The target is a RimJ/RimL family protein N-acetyltransferase from bacteria, an enzyme class that moves acetyl groups from acetyl-coenzyme A onto amines. The sequence used may be one domain of the full protein.

Target sequence: MILETKRMILRQLTMDDVDNLLLIFRDPIAMEHYPSTKDVAETKSWIQWNLNLYANNGYGLWAAIDKKSGEFLGQVGLTPQEVEQVIEIEIGYLFVRKFWGKRFATEGALACREYGFHELNRNRLISLPDPLNLASRRVAEKIGMVLEKEVTKWNKQVLVYAVHKDY

The binder is a 68-residue helical minibinder.

Starting design: SKKELVKEFKSFVENGEKMTEEIAKEFIEKFKELKDSPEEISELGQAMFYFPEQFSPEVVKLFYEYLK

The predicted pose of the binder on its target:
Amino acid sequence: MILETKRMILRQLTMDDVDNLLLIFRDPIAMEHYPSTKDVAETKSWIQWNLNLYANNGYGLWAAIDKKSGEFLGQVGLTPQEVEQVIEIEIGYLFVRKFWGKRFATEGALACREYGFHELNRNRLISLPDPLNLASRRVAEKIGMVLEKEVTKWNKQVLVYAVHKDY
Amino acid sequence: SKKELVKEFKSFVENGEKMTEEIAKEFIEKFKELKDSPEEISELGQAMFYFPEQFSPEVVKLFYEYLK
């Protein structure tokens, strides 16, 4: 599956993306709100999880590629997430640190919002940022999400931001 | 059912128990016997990502090979 934004191509992850994802997963600053950095084996499992999502659901986390340079910018996409016993569709985004502050995450997240509403025919999309992840919360707000509640997921507190398709 | 098996797996992980190779193989064999929906499989990938202290590199490899 390919989505296109103003500056980015979104494509499926492949096992050739291990080193690309390690630019994020080995960076302790980028991984601040995750339990740990990740090694090669964990990164391969992450890619395989997304390959299974593509095959079964038609979506997942995609590689964001700069149109001009061909550089790997990060990952952005949609994943199914169980929140309070309901399966929600989450917009997720995590970019290589040197590309932070250039609004790539917002650009990608907006494209994923439109995909979720129009291609997946969803009326509601969420984001699940850590309360202390102010950058992630700001991206959610910039794509029109509103904070609804705080829940426990993965044995920690996360926020539920949500956006609804127009009626 | 696979839904009940996923709940057993999640309870094991959330209780902080170490996922040994033997236990991982037992879960994998049970998952293979059940042909079911992809949302249950989603929990396997996330558990390894969010609970790294419970999954040795050897166990991560076992689940990776199953998911592949």

No binding experiment was done: the structures and the effects of every substitution are computed, not measured.

In the starting model, the binder sits over a target helix running from Ala41 to Asn56, the neighbouring loop at Met31 to Lys38, and an edge formed by Pro80 to Glu82 and Trp154 to Asn155. Binder helix 3 lies at the centre. Its Phe49 packs among target Phe25, Met31, Tyr34, Lys38 and Trp46, and its Tyr50 packs on Tyr34, Pro35 and Trp154. Gln46 packs on target Trp49 and Trp154 and hydrogen-bonds to Gln81. Helix 4 adds Val60, Tyr64 and Leu67 along the target helix, while helix 1 contributes a salt bridge from Lys10 to Glu82. One feature looks unfavourable: binder Glu43 lies close to Glu82, which carries the same charge.

Each trial below is compared with the parent, meaning the best design so far.

### Trial 1: residue 49

The substitution is phenylalanine 49 to glutamate, in the middle of helix 3. Predicted affinity decreases greatly, and the parent is kept. Phe49 packs on five target residues, four of them largely nonpolar, and its backbone hydrogen-bonds to Lys38. With Glu49 the model finds no placement it trusts, so no new contacts can be read. A likely reason is that a negative charge is poorly suited to such greasy, aromatic surroundings, even with Lys38 nearby.

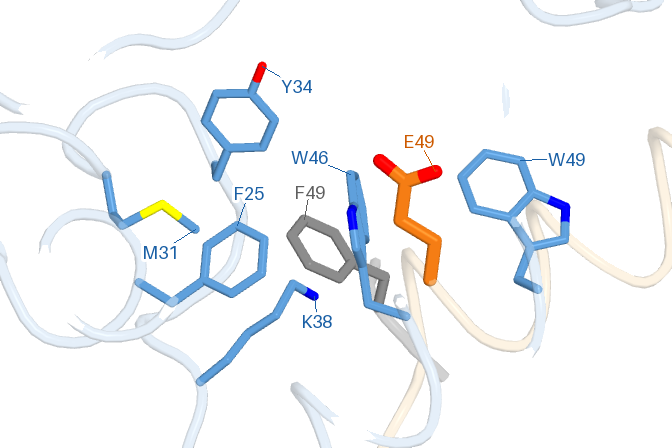
Phenylalanine 49 to glutamate, with the old side chain in gray, the new one in orange and target residues including Phe25, Met31, Tyr34 and Trp46 in blue. Throughout, dashed lines are the polar contacts of just the one model drawn; the discussion ignores those that don't recur across predictions.

### Trial 2: residues 51 and 68

Two substitutions are made together: phenylalanine 51 to leucine, in the loop after helix 3, and lysine 68 to arginine, at the C-terminus. Predicted affinity is essentially unchanged, and the parent stays. Leu51 still packs on target Trp154 and Asn155, and Arg68 still packs on Gln48. Elsewhere, Gln46 loses its hydrogen bond to Gln81 and Val60 loses Ala41. The outcome probably reflects how conservative both swaps are: one nonpolar side chain for another, one positive charge for another.

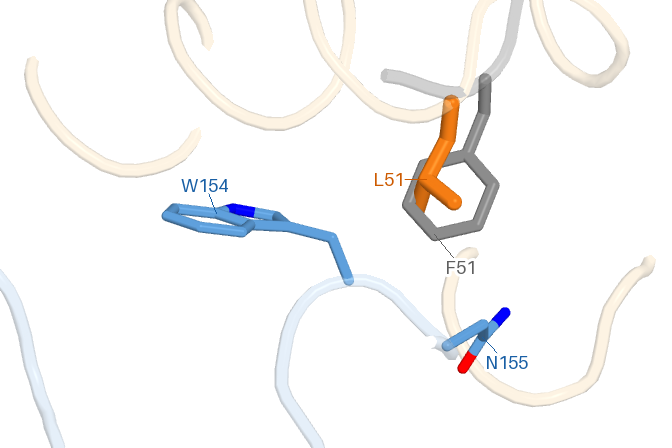
Phenylalanine 51 to leucine, shown with target Trp154 and Asn155.

### Trial 3: residues 42 and 49

Serine 42 to leucine is combined with phenylalanine 49 to tyrosine, both in helix 3. The pair brings a large decrease in predicted affinity, so the parent is unchanged. Ser42 makes only slight contact with target Trp49 and Pro80, whereas Phe49 is central to the interface. The model gives no reliable position for either new side chain. Tyrosine's added hydroxyl may sit badly in a mostly nonpolar pocket, but the bulkier Leu42 could equally be responsible.

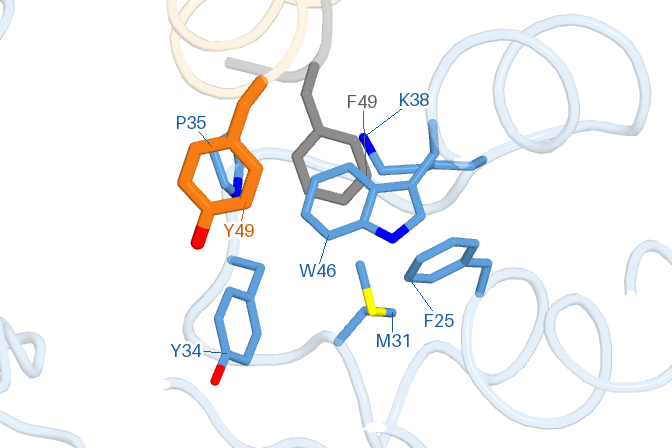
Phenylalanine 49 to tyrosine, shown with target Phe25, Met31, Tyr34, Pro35, Lys38 and Trp46.

### Trial 4: residues 50 and 68

Here tyrosine 50 to histidine, near the end of helix 3, accompanies lysine 68 to tyrosine at the C-terminus. Predicted affinity decreases, and the parent carries on. Tyr50 packs on target Tyr34, Pro35 and Trp154, while Lys68 packs on Gln48; neither replacement is placed with confidence. Histidine is aromatic but smaller and more polar than tyrosine, which may weaken its fit in this aromatic corner. The share owed to residue 68 is unknown.

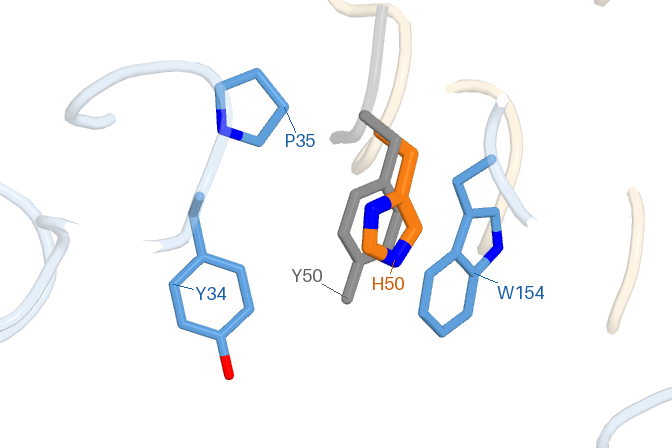
Tyrosine 50 to histidine, shown with target Tyr34, Pro35 and Trp154.

### Trial 5: residue 42

Serine 42 to glycine is tested alone in helix 3. Predicted affinity decreases, leaving the parent in place. Ser42 has only slight contact with target Trp49 and Pro80, and the glycine version yields no dependable model. Glycine removes the small polar side chain altogether, which may matter here, but contacts this light do not really explain the result.

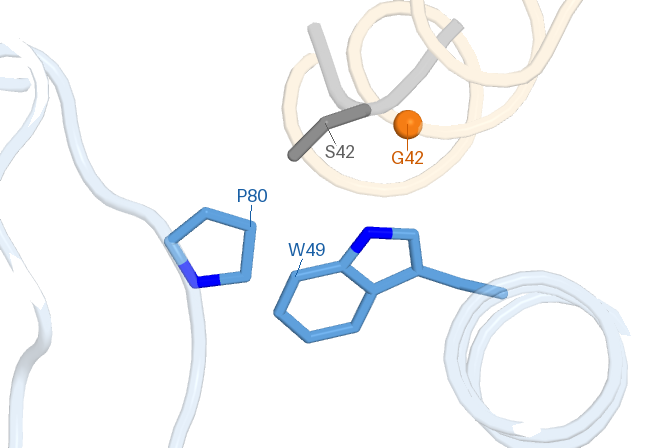
Serine 42 to glycine, shown with target Trp49 and Pro80.

### Trial 6: residue 14

The substitution is glutamate 14 to lysine, in helix 1. Predicted affinity stays about the same, and the parent is retained. Glu14 packs on target Asn155 and hydrogen-bonds to it through its backbone. Lys14 keeps the backbone hydrogen bond but loses the packing. Since the surviving contact does not involve the side chain, reversing the charge may matter little.

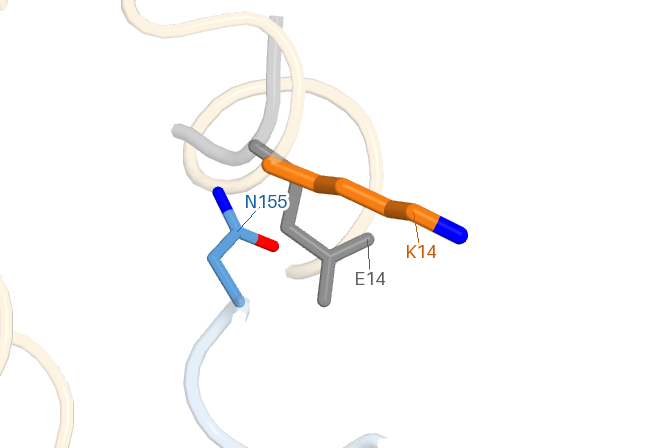
Glutamate 14 to lysine, shown with target Asn155.

### Trial 7: residues 42 and 46

Serine 42 to aspartate is paired with glutamine 46 to lysine, one helical turn apart in helix 3. Predicted affinity drops by a large margin, and the parent remains. Gln46 packs on target Trp49 and Trp154 and hydrogen-bonds to Gln81; Ser42 lies lightly against Trp49 and Pro80. Neither charged replacement settles into a trustworthy position. Both introduce charge beside aromatic or uncharged neighbours, a plausible cost, though the pair cannot be separated.

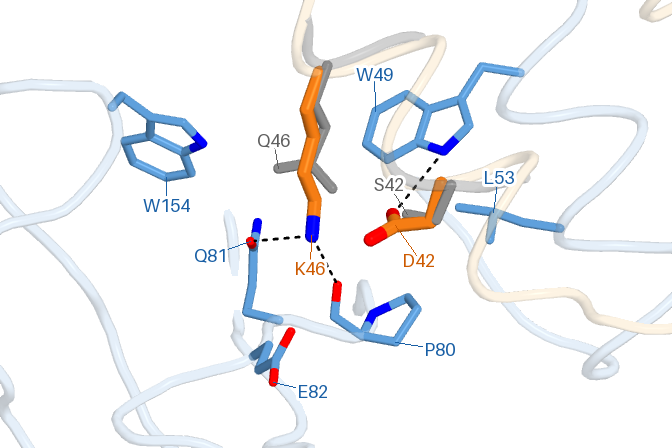
Serine 42 to aspartate and glutamine 46 to lysine, shown with target residues including Trp49, Pro80, Gln81 and Trp154.

### Trial 8: residue 67

Leucine 67 to isoleucine is a single substitution near the end of helix 4. Predicted affinity decreases, so the parent is not replaced. The backbone of Leu67 hydrogen-bonds to target Gln48 and Asn52, but the model cannot place Ile67 confidently. The two side chains match in size and polarity, so neither property explains the loss; the difference in shape may.

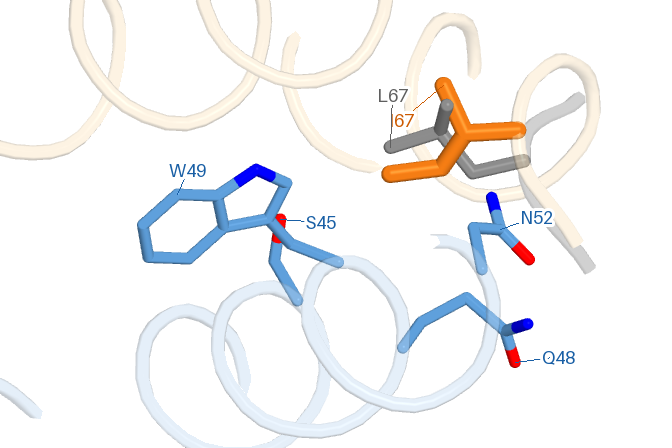
Leucine 67 to isoleucine, shown with target Ser45, Gln48, Trp49 and Asn52.

### Trial 9: residue 46

Glutamine 46 to leucine is made alone in helix 3. Predicted affinity holds roughly level, and the parent stands. Leu46 gives up the hydrogen bond to Gln81 but packs on that residue as well as on target Trp49 and Trp154. Around it, Val13 and Glu14 gain packing on Trp154 and Ile41 gains Leu53, while Tyr50 loses Trp154 and Val60 loses Ala41. Extra nonpolar contact may offset the lost polar one.

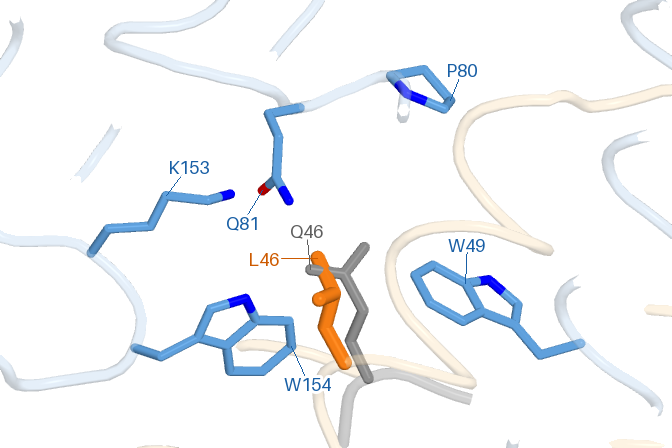
Glutamine 46 to leucine, shown with target Trp49, Pro80, Gln81, Lys153 and Trp154.

### Trial 10: residue 67

The substitution is leucine 67 to methionine, in helix 4. Predicted affinity increases greatly, and this design becomes the parent. Met67 packs on target Gln48 and Trp49, where Leu67 shows only backbone hydrogen bonds. The backbone bond to Asn52 remains and the one to Gln48 goes; Ile41 also gains packing on Trp49. Methionine's longer, flexible nonpolar side chain probably reaches this surface better.

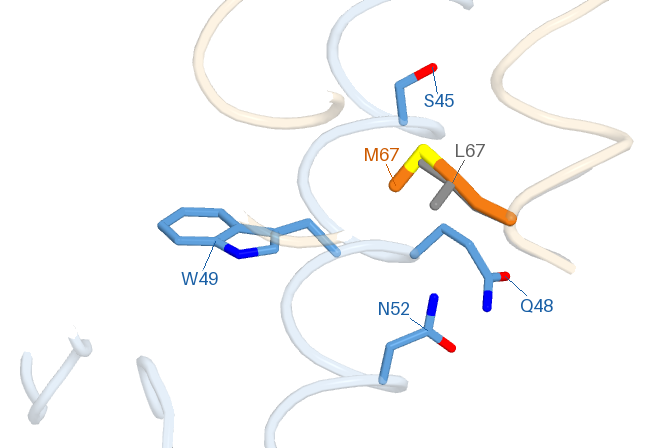
Leucine 67 to methionine, shown with target Ser45, Gln48, Trp49 and Asn52.

### Trial 11: residues 48 and 50

Methionine 48 to serine and tyrosine 50 to phenylalanine are introduced together in helix 3. Predicted affinity falls steeply, and the Met67 design remains the parent. Met48 packs on target Ser45, but Ser48 only grazes Lys38 and Glu42. Phe50 keeps Tyr34 and Trp154 while losing Pro35. Phe49 gains Glu42, yet Pro38 loses Asn56, and Ile41 and Ser42 lose contacts with target Trp49. The smaller, polar Ser48 may leave packing unfilled, though the loss of tyrosine's hydroxyl at 50 could also contribute.

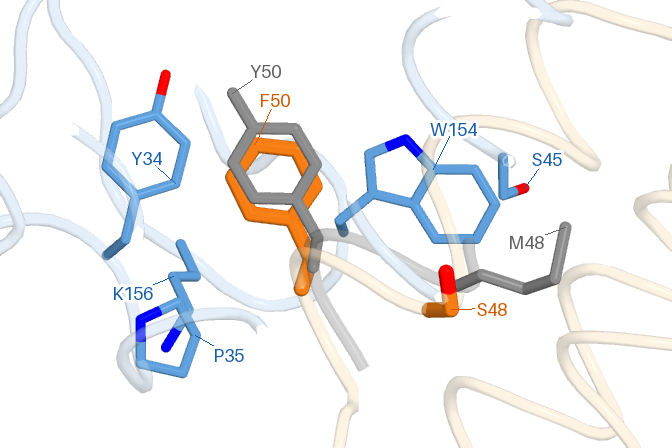
Methionine 48 to serine and tyrosine 50 to phenylalanine, shown with target residues including Tyr34, Pro35, Ser45 and Trp154.

### Trial 12: residues 46 and 49

Glutamine 46 to asparagine is joined by phenylalanine 49 to tryptophan, both in helix 3. Predicted affinity increases, and the double variant becomes the parent. Binder Trp49 retains all of Phe49's contacts, including the backbone hydrogen bond to Lys38, and adds packing on Leu94. Asn46 keeps the hydrogen bond to Gln81 and packs on Trp154 instead of target Trp49. Ile41, Pro52 and Val60 gain contacts, although Ile41 and Ser42 each lose one with target Trp49. The larger aromatic ring may fill the pocket more fully, but the pair shares the credit.

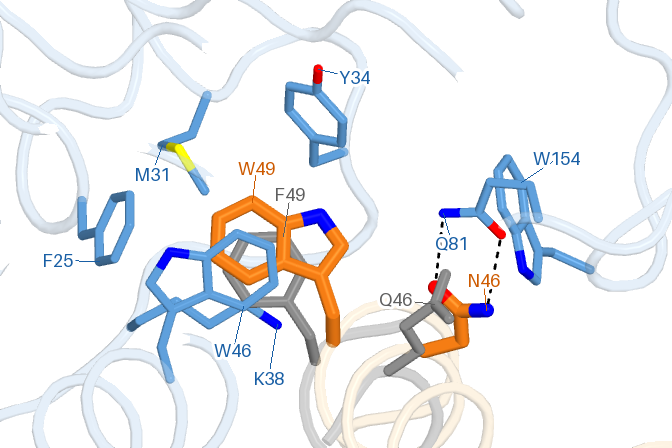
Phenylalanine 49 to tryptophan and glutamine 46 to asparagine, shown with target residues including Phe25, Trp46, Gln81 and Trp154.

### Trial 13: residues 38 and 52

Proline 38 to threonine, in the loop before helix 3, is combined with proline 52 to leucine, in the loop after it. Predicted affinity decreases greatly, and the parent is kept. Pro38 packs on target Asn56, and Pro52 on Pro35 and Ser36. Neither new residue has a dependable position. Replacing two rigid prolines may loosen both loops, but which change matters more is unresolved.

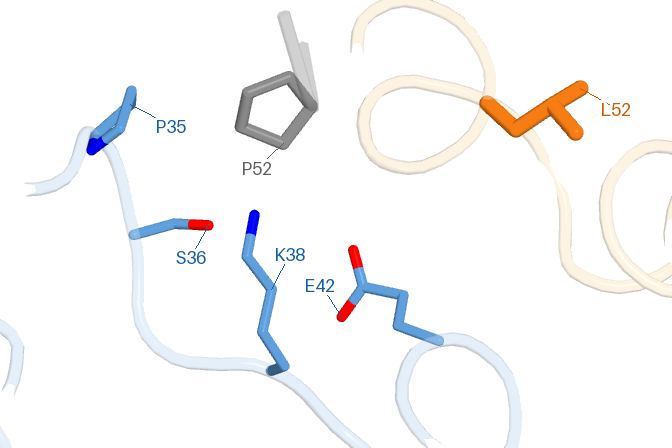
Proline 52 to leucine, with the variant laid onto the earlier design's pose beside target Pro35, Ser36, Lys38 and Glu42.

### Trial 14: residues 38 and 67

The substitutions are proline 38 to glutamine and methionine 67 to leucine. Together they cause a large decrease in predicted affinity, and the parent does not change. Gln38 packs on target Asn57 rather than Asn56. Leu67 packs on Gln48, Trp49 and Asn52, with backbone hydrogen bonds to Gln48 and Asn52. That is no poorer a set of contacts than Met67 has, so the contacts do not account for the drop.

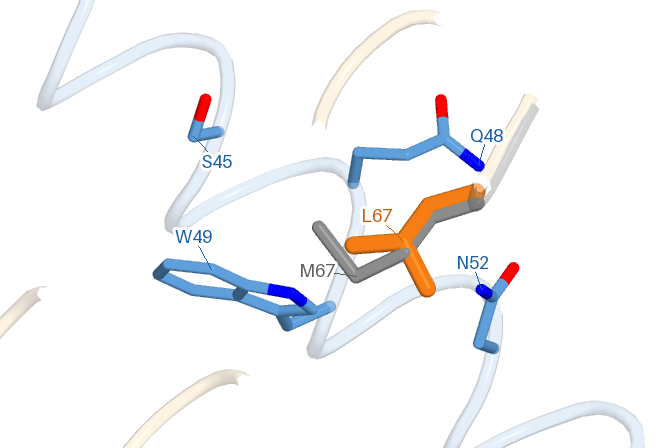
Methionine 67 to leucine, shown with target Ser45, Gln48, Trp49 and Asn52.

### Trial 15: residues 38 and 43

Proline 38 to glutamate is made alongside glutamate 43 to serine, in helix 3. Predicted affinity again decreases greatly, so the parent persists. Glu38 forms a salt bridge with target Arg122, hydrogen-bonds to Tyr59 and packs on Ile87. Ser43 removes the like charge near Glu82 and packs on Trp154. Helix 1 gains contacts with Trp154, but Tyr50 loses Tyr34 and Pro52 loses Pro35 and Ser36. The new polar contacts may come at the expense of the established packing.

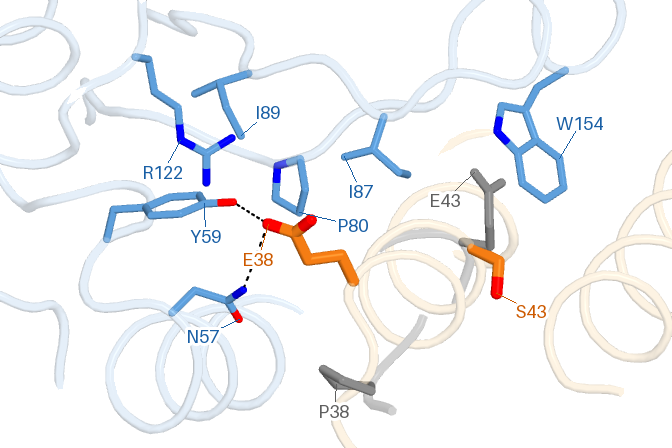
Proline 38 to glutamate and glutamate 43 to serine, with the old binder laid onto the new pose beside target residues including Tyr59, Ile87, Arg122 and Trp154.

### Trial 16: residues 42 and 51

Serine 42 to alanine accompanies phenylalanine 51 to leucine. Predicted affinity decreases greatly, and the parent is unaltered. Ala42 touches target Trp49 and Pro80 as lightly as Ser42 does. Leu51 keeps Trp154 but loses Asn155, while Tyr50 loses Pro35 and Pro52 loses Ser36. Losing the serine's polar group may contribute, but these modest changes do not fully explain so large an effect.

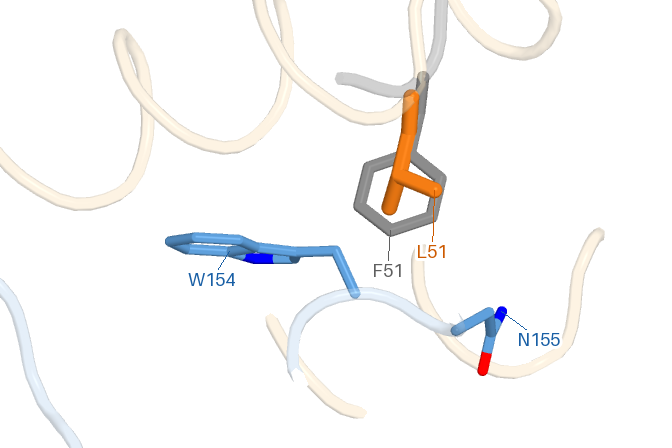
Phenylalanine 51 to leucine, shown with target Trp154 and Asn155.

### Trial 17: residues 39 and 60

Glutamate 39 to arginine, in the loop before helix 3, is paired with valine 60 to leucine, in helix 4. Predicted affinity increases, and this variant becomes the parent. Residue 39 has no steady target contact before or after. Leu60 packs on target Ala41, Glu42 and Ser45, whereas Val60 packs on Glu42 alone. Met48 and Met67 also gain Ser45, while Pro52 loses Ser36. Leucine's larger nonpolar side chain may explain the broader packing, but a contribution from Arg39 cannot be excluded.

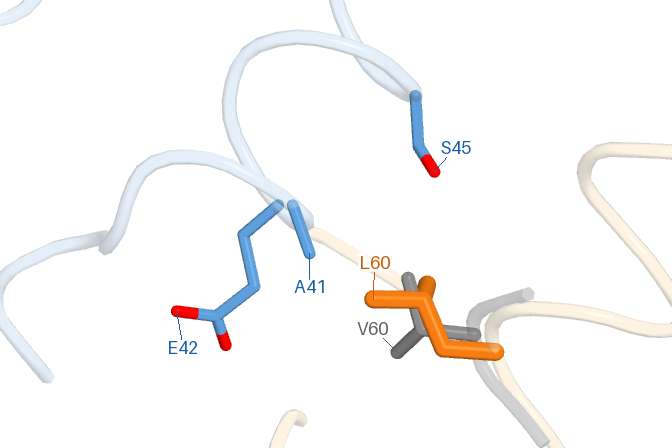
Valine 60 to leucine, shown with target Ala41, Glu42 and Ser45.

### The final design

The best design is the product of trial 17. It carries Arg39, Asn46, Trp49, Leu60 and Met67, and its predicted affinity is much higher than that of the starting design.

Final design: SKKELVKEFKSFVENGEKMTEEIAKEFIEKFKELKDSPREISELGNAMWYFPEQFSPEVLKLFYEYMK

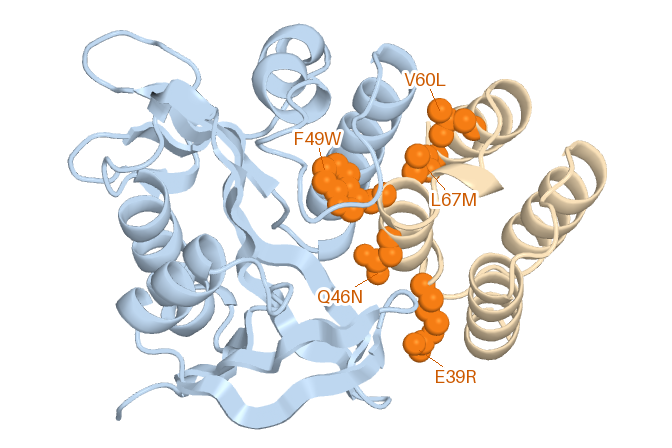
The whole final complex, with the target in pale blue, the binder in pale orange and the side chains that differ from the start as orange spheres.

### What this target wants from a binder

The predictions favor a large, nonpolar aromatic residue at binder position 49, set among target Phe25, Met31, Tyr34, Lys38, Trp46 and Leu94. Tryptophan appears in the better design, though it arrived with Asn46. Glutamate alone is strongly disfavored, and tyrosine fails in a pair.

Position 67 favors methionine against target Ser45, Gln48 and Trp49. Leucine and isoleucine both do worse, although the return to leucine was tested only alongside a change at 38. At position 60, leucine looks preferable to valine along Ala41 to Ser45, with the credit shared with Arg39.

Position 46 tolerates glutamine or leucine and does well with asparagine beside Gln81 and Trp154; lysine, tested with Asp42, does not. Tyrosine is the safer choice at 50, and methionine at 48, but neither has been isolated. Position 42 favors serine: glycine alone lowers the prediction, and leucine, aspartate and alanine all fail in pairs. Proline at 38 is likewise best left alone, since every pair that replaces it fares far worse.

Positions 14 and 51 look more forgiving, although leucine at 51 is neutral in one pair and part of a poor one in another. Overall, the predictions favor filling the groove along the target helix with well-shaped nonpolar side chains, keeping a modest polar contact at Gln81, and avoiding charge in the aromatic centre.